Substitutions in a nanobody against a TfoX N-terminal domain-containing protein

The site on the TfoX N-terminal domain-containing protein of Subtercola boreus poses a problem of mixed chemistry. Its helices place leucine, alanine and proline beside acidic side chains, so a binder must cover nonpolar surface without stranding carboxylates away from water or polar partners. The binder here is a 113-residue nanobody, numbered sequentially along its chain. All structures and outcomes come from computational predictions of the interface, and none is measured.

Target sequence: MPTTEELFEALAAELLAQGAERSQMMGRPMFAVNGRMFACLSNDRLGVRLGAGTPELADALAVPGATLFSPGASKNGGGHRVWRDWASLPASAADAWPDVAGAALRHRLA

Starting nanobody: DVQLQASGGGSVQAGGSLRLSCVASQNISTFLLMGWYRQVPGSQRERVALILRVLPFYAGSVEGRFTISRDNAKNSIYLQMNNLKPEDSAVYYCRASSFRSYWGQGTQVTVSS

A model of the two together, with the target as the first chain:
Amino acid sequence: MPTTEELFEALAAELLAQGAERSQMMGRPMFAVNGRMFACLSNDRLGVRLGAGTPELADALAVPGATLFSPGASKNGGGHRVWRDWASLPASAADAWPDVAGAALRHRLA
Amino acid sequence: DVQLQASGGGSVQAGGSLRLSCVASQNISTFLLMGWYRQVPGSQRERVALILRVLPFYAGSVEGRFTISRDNAKNSIYLQMNNLKPEDSAVYYCRASSFRSYWGQGTQVTVSS
Repeated sequence: MPTTEELFEALAAELLAQGAERSQMMGRPMFAVNGRMFACLSNDRLGVRLGAGTPELADALAVPGATLFSPGASKNGGGHRVWRDWASLPASAADAWPDVAGAALRHRLA
Repeated sequence: DVQLQASGGGSVQAGGSLRLSCVASQNISTFLLMGWYRQVPGSQRERVALILRVLPFYAGSVEGRFTISRDNAKNSIYLQMNNLKPEDSAVYYCRASSFRSYWGQGTQVTVSS
């Protein structure tokens, strides 16, 4: 298995090619378009903004190991506060990362 | 709008080999992720072998026996399956993704003991 960082960097190269920008939030690598965040790597998980109540968010949360995103969570514990418009996917589901990142980019450009 | 055609399945005795092919309707170099999944009736599809960019990776149960490869000139990816076991019996599906997944039709692999 590629490492979580290898998976994220492969994803990042394609996001950049499609007009996303690298940024950081609280030390976490992230992507934005027009200054608006939509994807990040946090605690060896992919965080993606899909919008509250959207079918895309529901689909992402159905992926095994997915949860709502928690920006304050550590590697050893679950988060205490969640962002209801973001999903968090584990590295074990990394084959789903391209599709959910694509959905997040499309949601942000809409 | 992207079409994937999987072929090469069949019946083989345990210890045998098969080579699956998946032909894409567009240039495969444009996909971030390509690979093979398999499904036994009543179970979820499971990962078998993927190429992320140029990095191949395999399910532990097939590592050392299966090899994924691609031929850009033929717009194809392949799965060489050696030392096949009865537990490898499944419908095999190819996938390609560049922020949206496309799936081929399945091809049945049956390995008899």

Each variant is compared with the parent sequence, meaning the best design up to that point.

Ser101Gln replaces a CDR3 serine that hydrogen bonds to target Asp99. The binder ends up with worse predicted binding, and the serine stays. No reliable pose emerges, though glutamine may be too long to make the same bond.

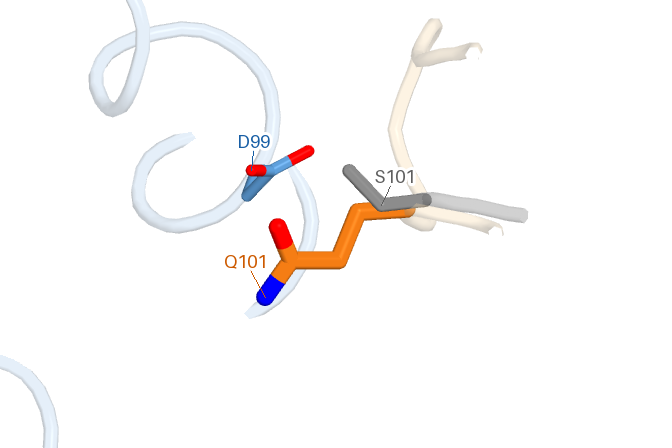
Ser101Gln beside target Asp99, with the old side chain gray, the new one orange and target residues blue. Only one of the repeated predictions is pictured each time, with dashes for its possible hydrogen bonds; a bond that most other predictions lack is treated as absent in the text.

Leu50Phe and Phe57Asp alter CDR2, where the leucine grazes target Asp95 and the phenylalanine rests on target Met1 and Pro2. With both applied, predicted binding is enhanced, and this variant becomes the parent sequence. Phe50 lies against target Ala94 and Asp95, while Asp57 only brushes the target's N-terminus. Binder Leu33 gains target Pro98, and binder Leu55 gains target Pro2 and Glu6. Binder Leu32 leaves target Ala10, and binder Arg47 loses its salt bridge to target Asp95. The new packing may outweigh these losses, but neither substitution can be credited alone.

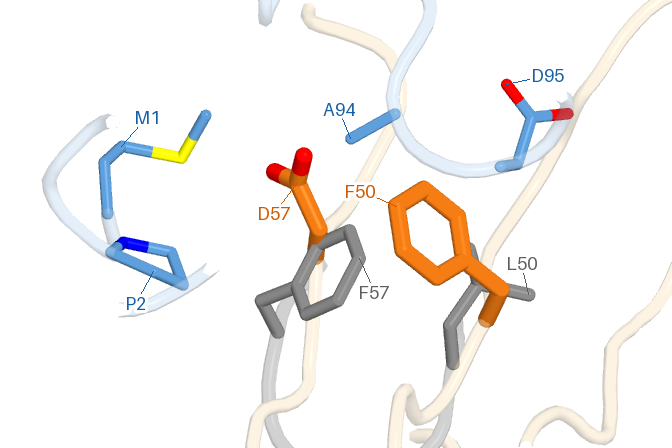
Leu50Phe and Phe57Asp with target Met1, Pro2, Ala94 and Asp95.

Arg95Tyr removes a CDR3 arginine that forms salt bridges with target Asp95 and Asp99 and hydrogen bonds to the former's backbone. The computed call is much weaker binding than the parent sequence. The variant has no dependable pose, probably because neutral tyrosine cannot balance the two carboxylates.

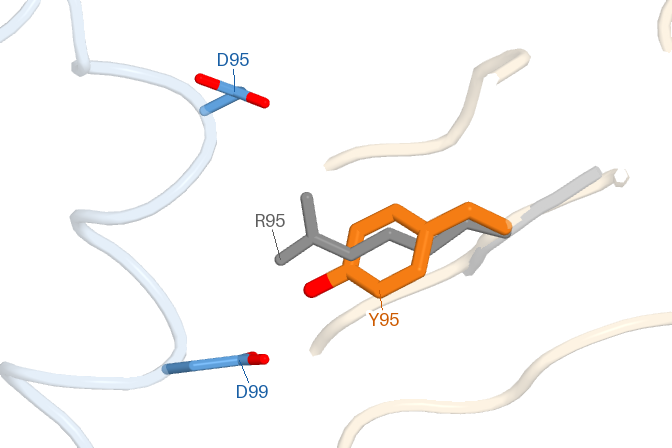
Arg95Tyr, laid onto the parent pose, with target Asp95 and Asp99.

Asp57Ser changes a CDR2 residue in only glancing contact with target Met1 and Pro2. This variant is expected to bind far less tightly than the parent sequence. It cannot be placed with confidence, and such marginal contacts do not explain the loss.

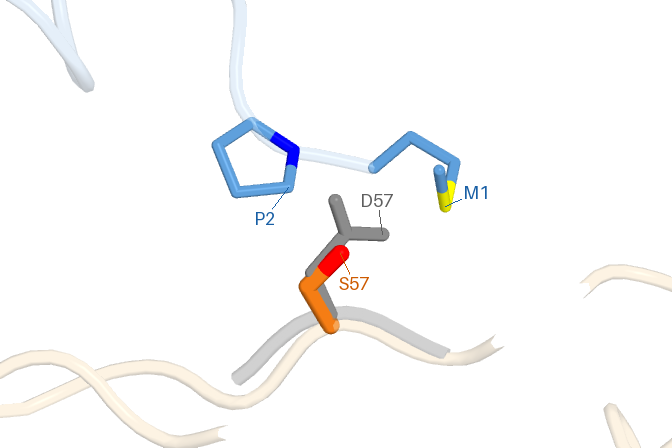
Asp57Ser, laid onto the parent pose, with target Met1 and Pro2.

Arg100Trp and Ser101Gln change neighbours in CDR3. The arginine skims target Asp99 and Arg106, and the serine bonds to target Asp99 through both backbone and side chain. The pair amounts to a large loss for modelled binding. Trp100 leans on target Arg106, but Gln101 makes neither hydrogen bond, and binder Phe99 loses target Ala101. The missing bonds are a likely contributor, since Ser101Gln is also unfavorable alone.

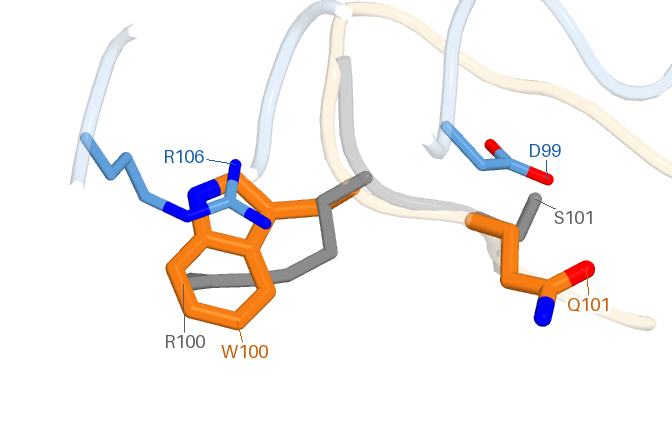
Arg100Trp and Ser101Gln with target Asp99 and Arg106.

Leu33Ile and Asp57Asn replace a CDR1 leucine lying on target Asp95 and Pro98 and the aspartate near the target's N-terminus. Introducing them gives a steep decline in predicted binding, with no settled pose. Branching closer to the backbone at 33 or the lost charge at 57 could be responsible.

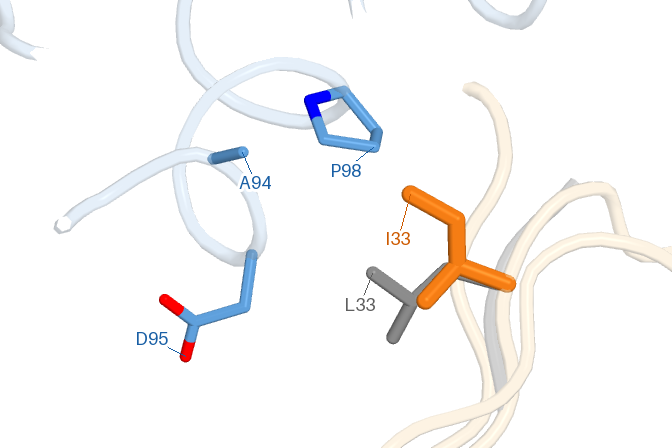
Leu33Ile, laid onto the parent pose, with target Ala94, Asp95 and Pro98.

Phe50Ile removes the CDR2 ring that covers target Ala94 and Asp95. In this case the binder ends up binding worse in the prediction. Ile50 reaches only the aspartate, and binder Arg95 loses its salt bridge to that same residue. The ring seems to fill this space better and may support the nearby charge pair.

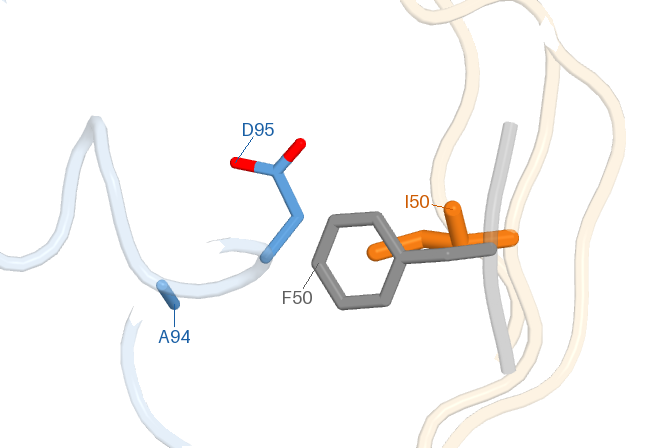
Phe50Ile with target Ala94 and Asp95.

Phe50Val and Ser97Thr replace that same ring and a CDR3 serine hydrogen bonded to target Asp99. With both applied, expected binding is sharply reduced, and the pose is uncertain. Valine plausibly covers too little surface, as isoleucine does, while threonine's extra methyl may crowd the polar contact.

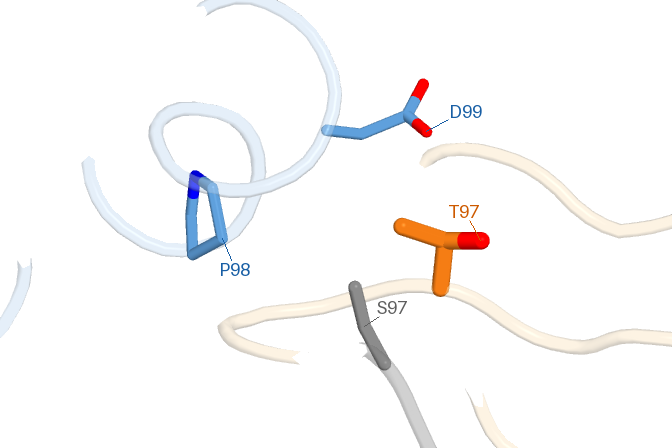
Ser97Thr with target Pro98 and Asp99.

Leu52Lys and Arg100His change a CDR2 leucine seated on target Leu7 and Ala10 and the arginine that skims target Asp99 and Arg106. The prediction is for greatly weakened binding relative to the parent sequence. No trustworthy complex results. Placing a charge against nonpolar surface is a likely cost, although the histidine's share is unknown.

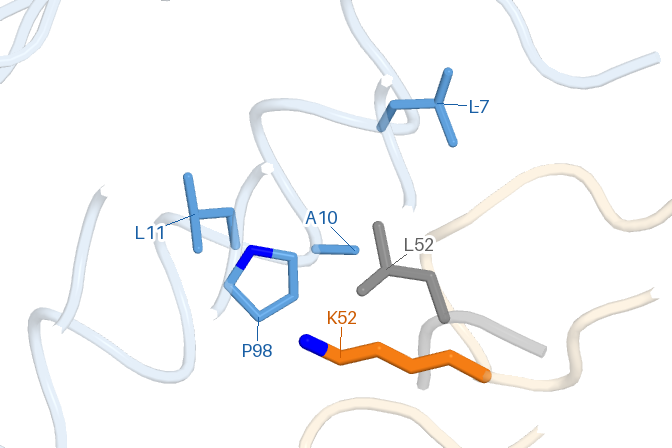
Leu52Lys, laid onto the parent pose, with target Leu7, Ala10, Leu11 and Pro98.

Leu33Asn and Ser98Leu replace the leucine on target Asp95 and Pro98 and a CDR3 serine that grazes target Glu14. By the prediction, this binder should hold the target far less tightly than the parent sequence does. Its placement is unresolved. Asparagine may suit the proline surface poorly, and leucine offers the glutamate no polar partner.

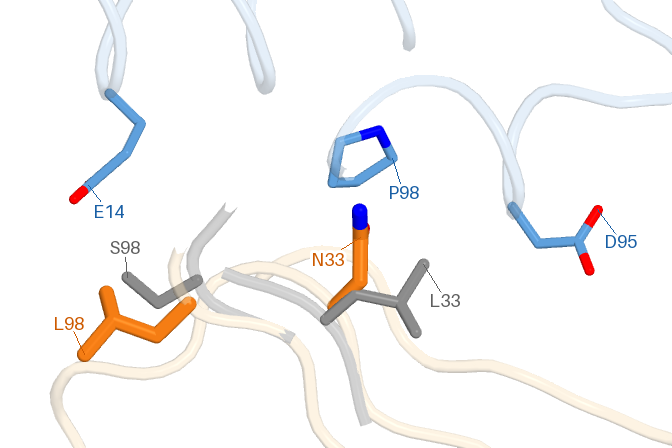
Leu33Asn and Ser98Leu, laid onto the parent pose, with target Glu14, Asp95 and Pro98.

Leu52Phe enlarges the CDR2 residue on target Leu7 and Ala10. The change appears neutral for computed binding and is not carried forward. The ring keeps both contacts and adds target Leu11, Ala94 and Pro98, while binder Leu32 also reaches target Leu11. The patch apparently accommodates a larger hydrophobic group, but the contacts do not explain why broader coverage brings no gain.

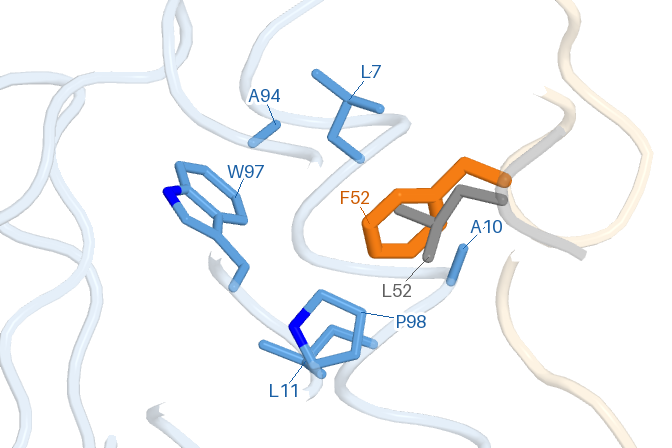
Leu52Phe with target Leu7, Ala10, Leu11, Ala94, Trp97 and Pro98.

Tyr58His and Ser101Thr change a CDR2 tyrosine that brushes target Met1 and the serine bonded to target Asp99. Introducing the pair yields a decline in modelled binding. Thr101 preserves the hydrogen bonds, and His58 has no persistent contact. Binder Leu32 gains target Ala10 and Leu11, and binder Arg47 gains target Met1. However, binder Leu33 and Phe50 both come off target Asp95, and the leucine also leaves target Pro98, which may account for the decline.

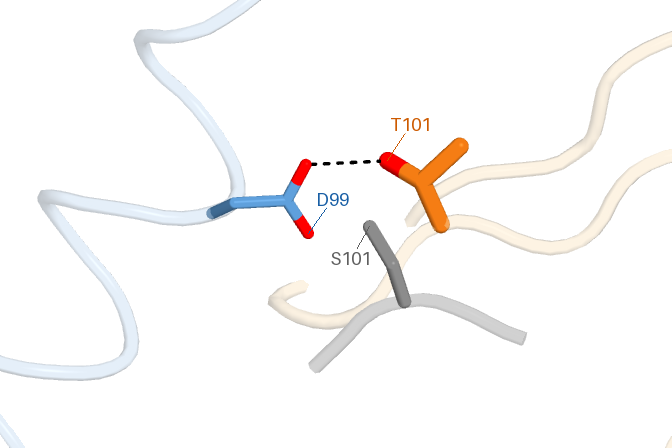
Ser101Thr with target Asp99.

Leu55Phe and Ser97Arg replace a CDR2 leucine against target Pro2, Glu6 and Leu7 and a serine bonded to target Asp99. The binder ends up with far worse predicted binding and no well-defined pose. Although arginine complements the aspartate's charge, either new side chain may be too bulky for its site.

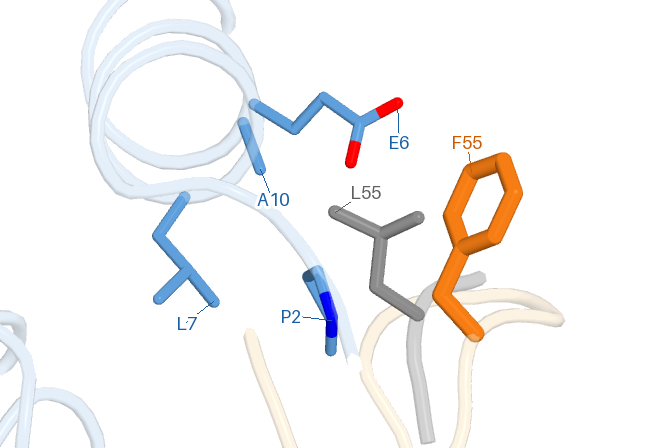
Leu55Phe, laid onto the parent pose, with target Pro2, Glu6, Leu7 and Ala10.

Leu32Asn and Ser101Gly change a CDR1 leucine resting on target Glu14 and Pro98 and another serine partner of target Asp99. With these applied, computed binding is greatly reduced, and no reliable arrangement is found. The loss of nonpolar packing, a hydroxyl or some loop rigidity could each contribute.

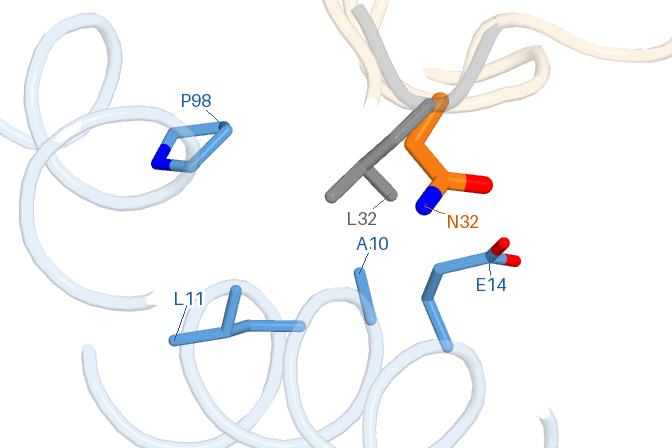
Leu32Asn, laid onto the parent pose, with target Ala10, Leu11, Glu14 and Pro98.

Arg95Ile and Phe99Tyr both alter CDR3. The arginine bridges target Asp95 and Asp99. The phenylalanine sits among target Leu11, Glu14, Leu15, Gln18, Pro98, Ala101 and Gly102, with its backbone hydrogen bonded to target Arg106. The computed call is severely weakened binding, without a credible pose. Losing the salt bridges could suffice, as Arg95Tyr suggests, so the effect of a hydroxyl in the pocket remains unknown.

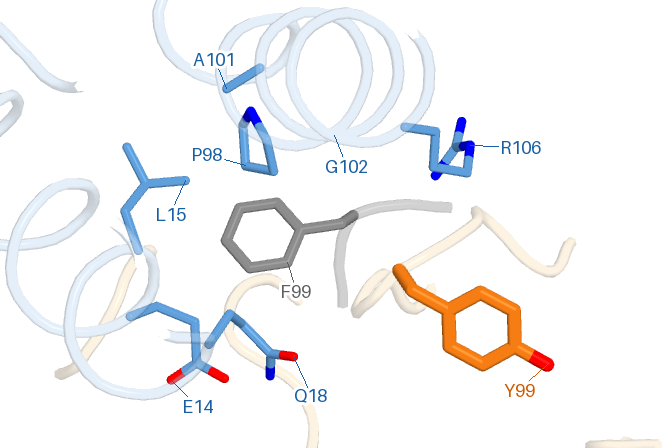
Phe99Tyr, laid onto the parent pose, with target Glu14, Leu15, Gln18, Pro98, Ala101, Gly102 and Arg106.

Arg53Gly and Arg100Val remove two arginines. The first, in CDR2, lies on target Ala10 and forms a salt bridge with target Glu14, while the second skims target Asp99 and Arg106. This variant is expected to bind more tightly than the parent sequence, and replaces it. Gly53 has no lasting contact, Val100 stays peripheral, and binder Leu32 gains target Leu11. Less repulsion near target Arg106 or a more adaptable CDR2 may help, but the two effects cannot be separated.

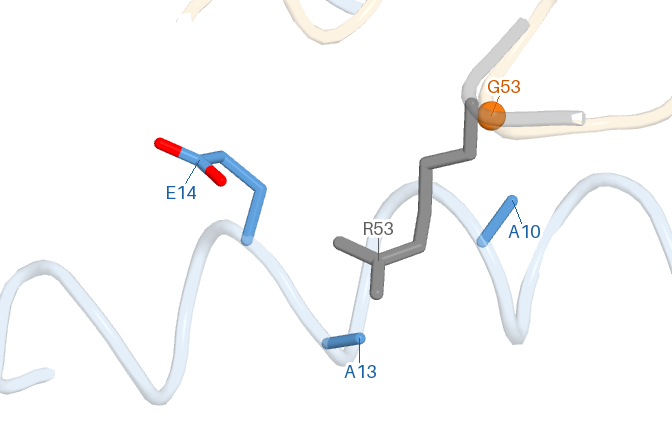
Arg53Gly with target Ala10, Ala13 and Glu14.

Ser98Tyr replaces a CDR3 serine that hydrogen bonds to target Glu14 in the new parent sequence. Introducing it gives an improvement in predicted binding, and it is kept. Tyr98 both hydrogen bonds to and lies against target Glu14 and Gln18, and binder Phe99 regains target Leu11. Tyrosine probably suits this helix because it retains a hydroxyl while adding a ring to cover the methylene groups of those side chains.

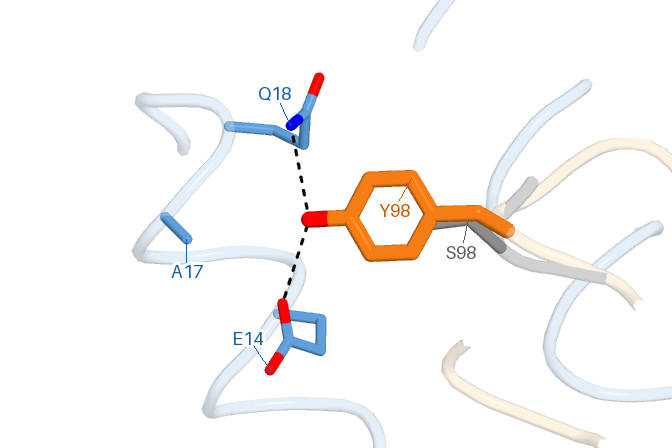
Ser98Tyr with target Glu14, Ala17 and Gln18.

The best design overall carries Leu50Phe, Arg53Gly, Phe57Asp, Ser98Tyr and Arg100Val. It is predicted to bind far better than the starting nanobody, through a confidently modelled interface.

Final nanobody: DVQLQASGGGSVQAGGSLRLSCVASQNISTFLLMGWYRQVPGSQRERVAFILGVLPDYAGSVEGRFTISRDNAKNSIYLQMNNLKPEDSAVYYCRASYFVSYWGQGTQVTVSS

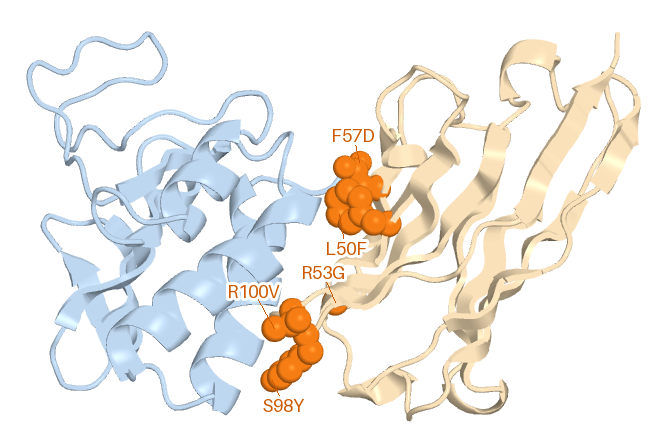
The final complex, with the target pale blue, the binder pale orange and side chains that differ from the start as orange spheres.

The predictions favor a binder that meets target Asp95 and Asp99 with arginine at 95, small hydroxyl side chains at 97 and 101, and framework Tyr37. They place binder Phe99 in the pocket between the target helices and favor tyrosine at 98 against target Glu14 and Gln18. Binder leucines at 32, 33, 52 and 55 cover the surface around target Leu7, Leu11 and Pro98, with phenylalanine tolerated at 52. Phenylalanine is preferred to isoleucine at binder position 50, and aspartate to serine at 57, the latter for unclear reasons.

Positive charge is not favored everywhere on this acidic site, since the binder's arginines at 53 and 100 can be removed together with a predicted gain. The predictions argue against replacing binder Arg95 or putting glutamine at 101. Less certainly, because the evidence comes from paired substitutions, they also discourage polar or charged replacements for the interface leucines and added bulk at 97.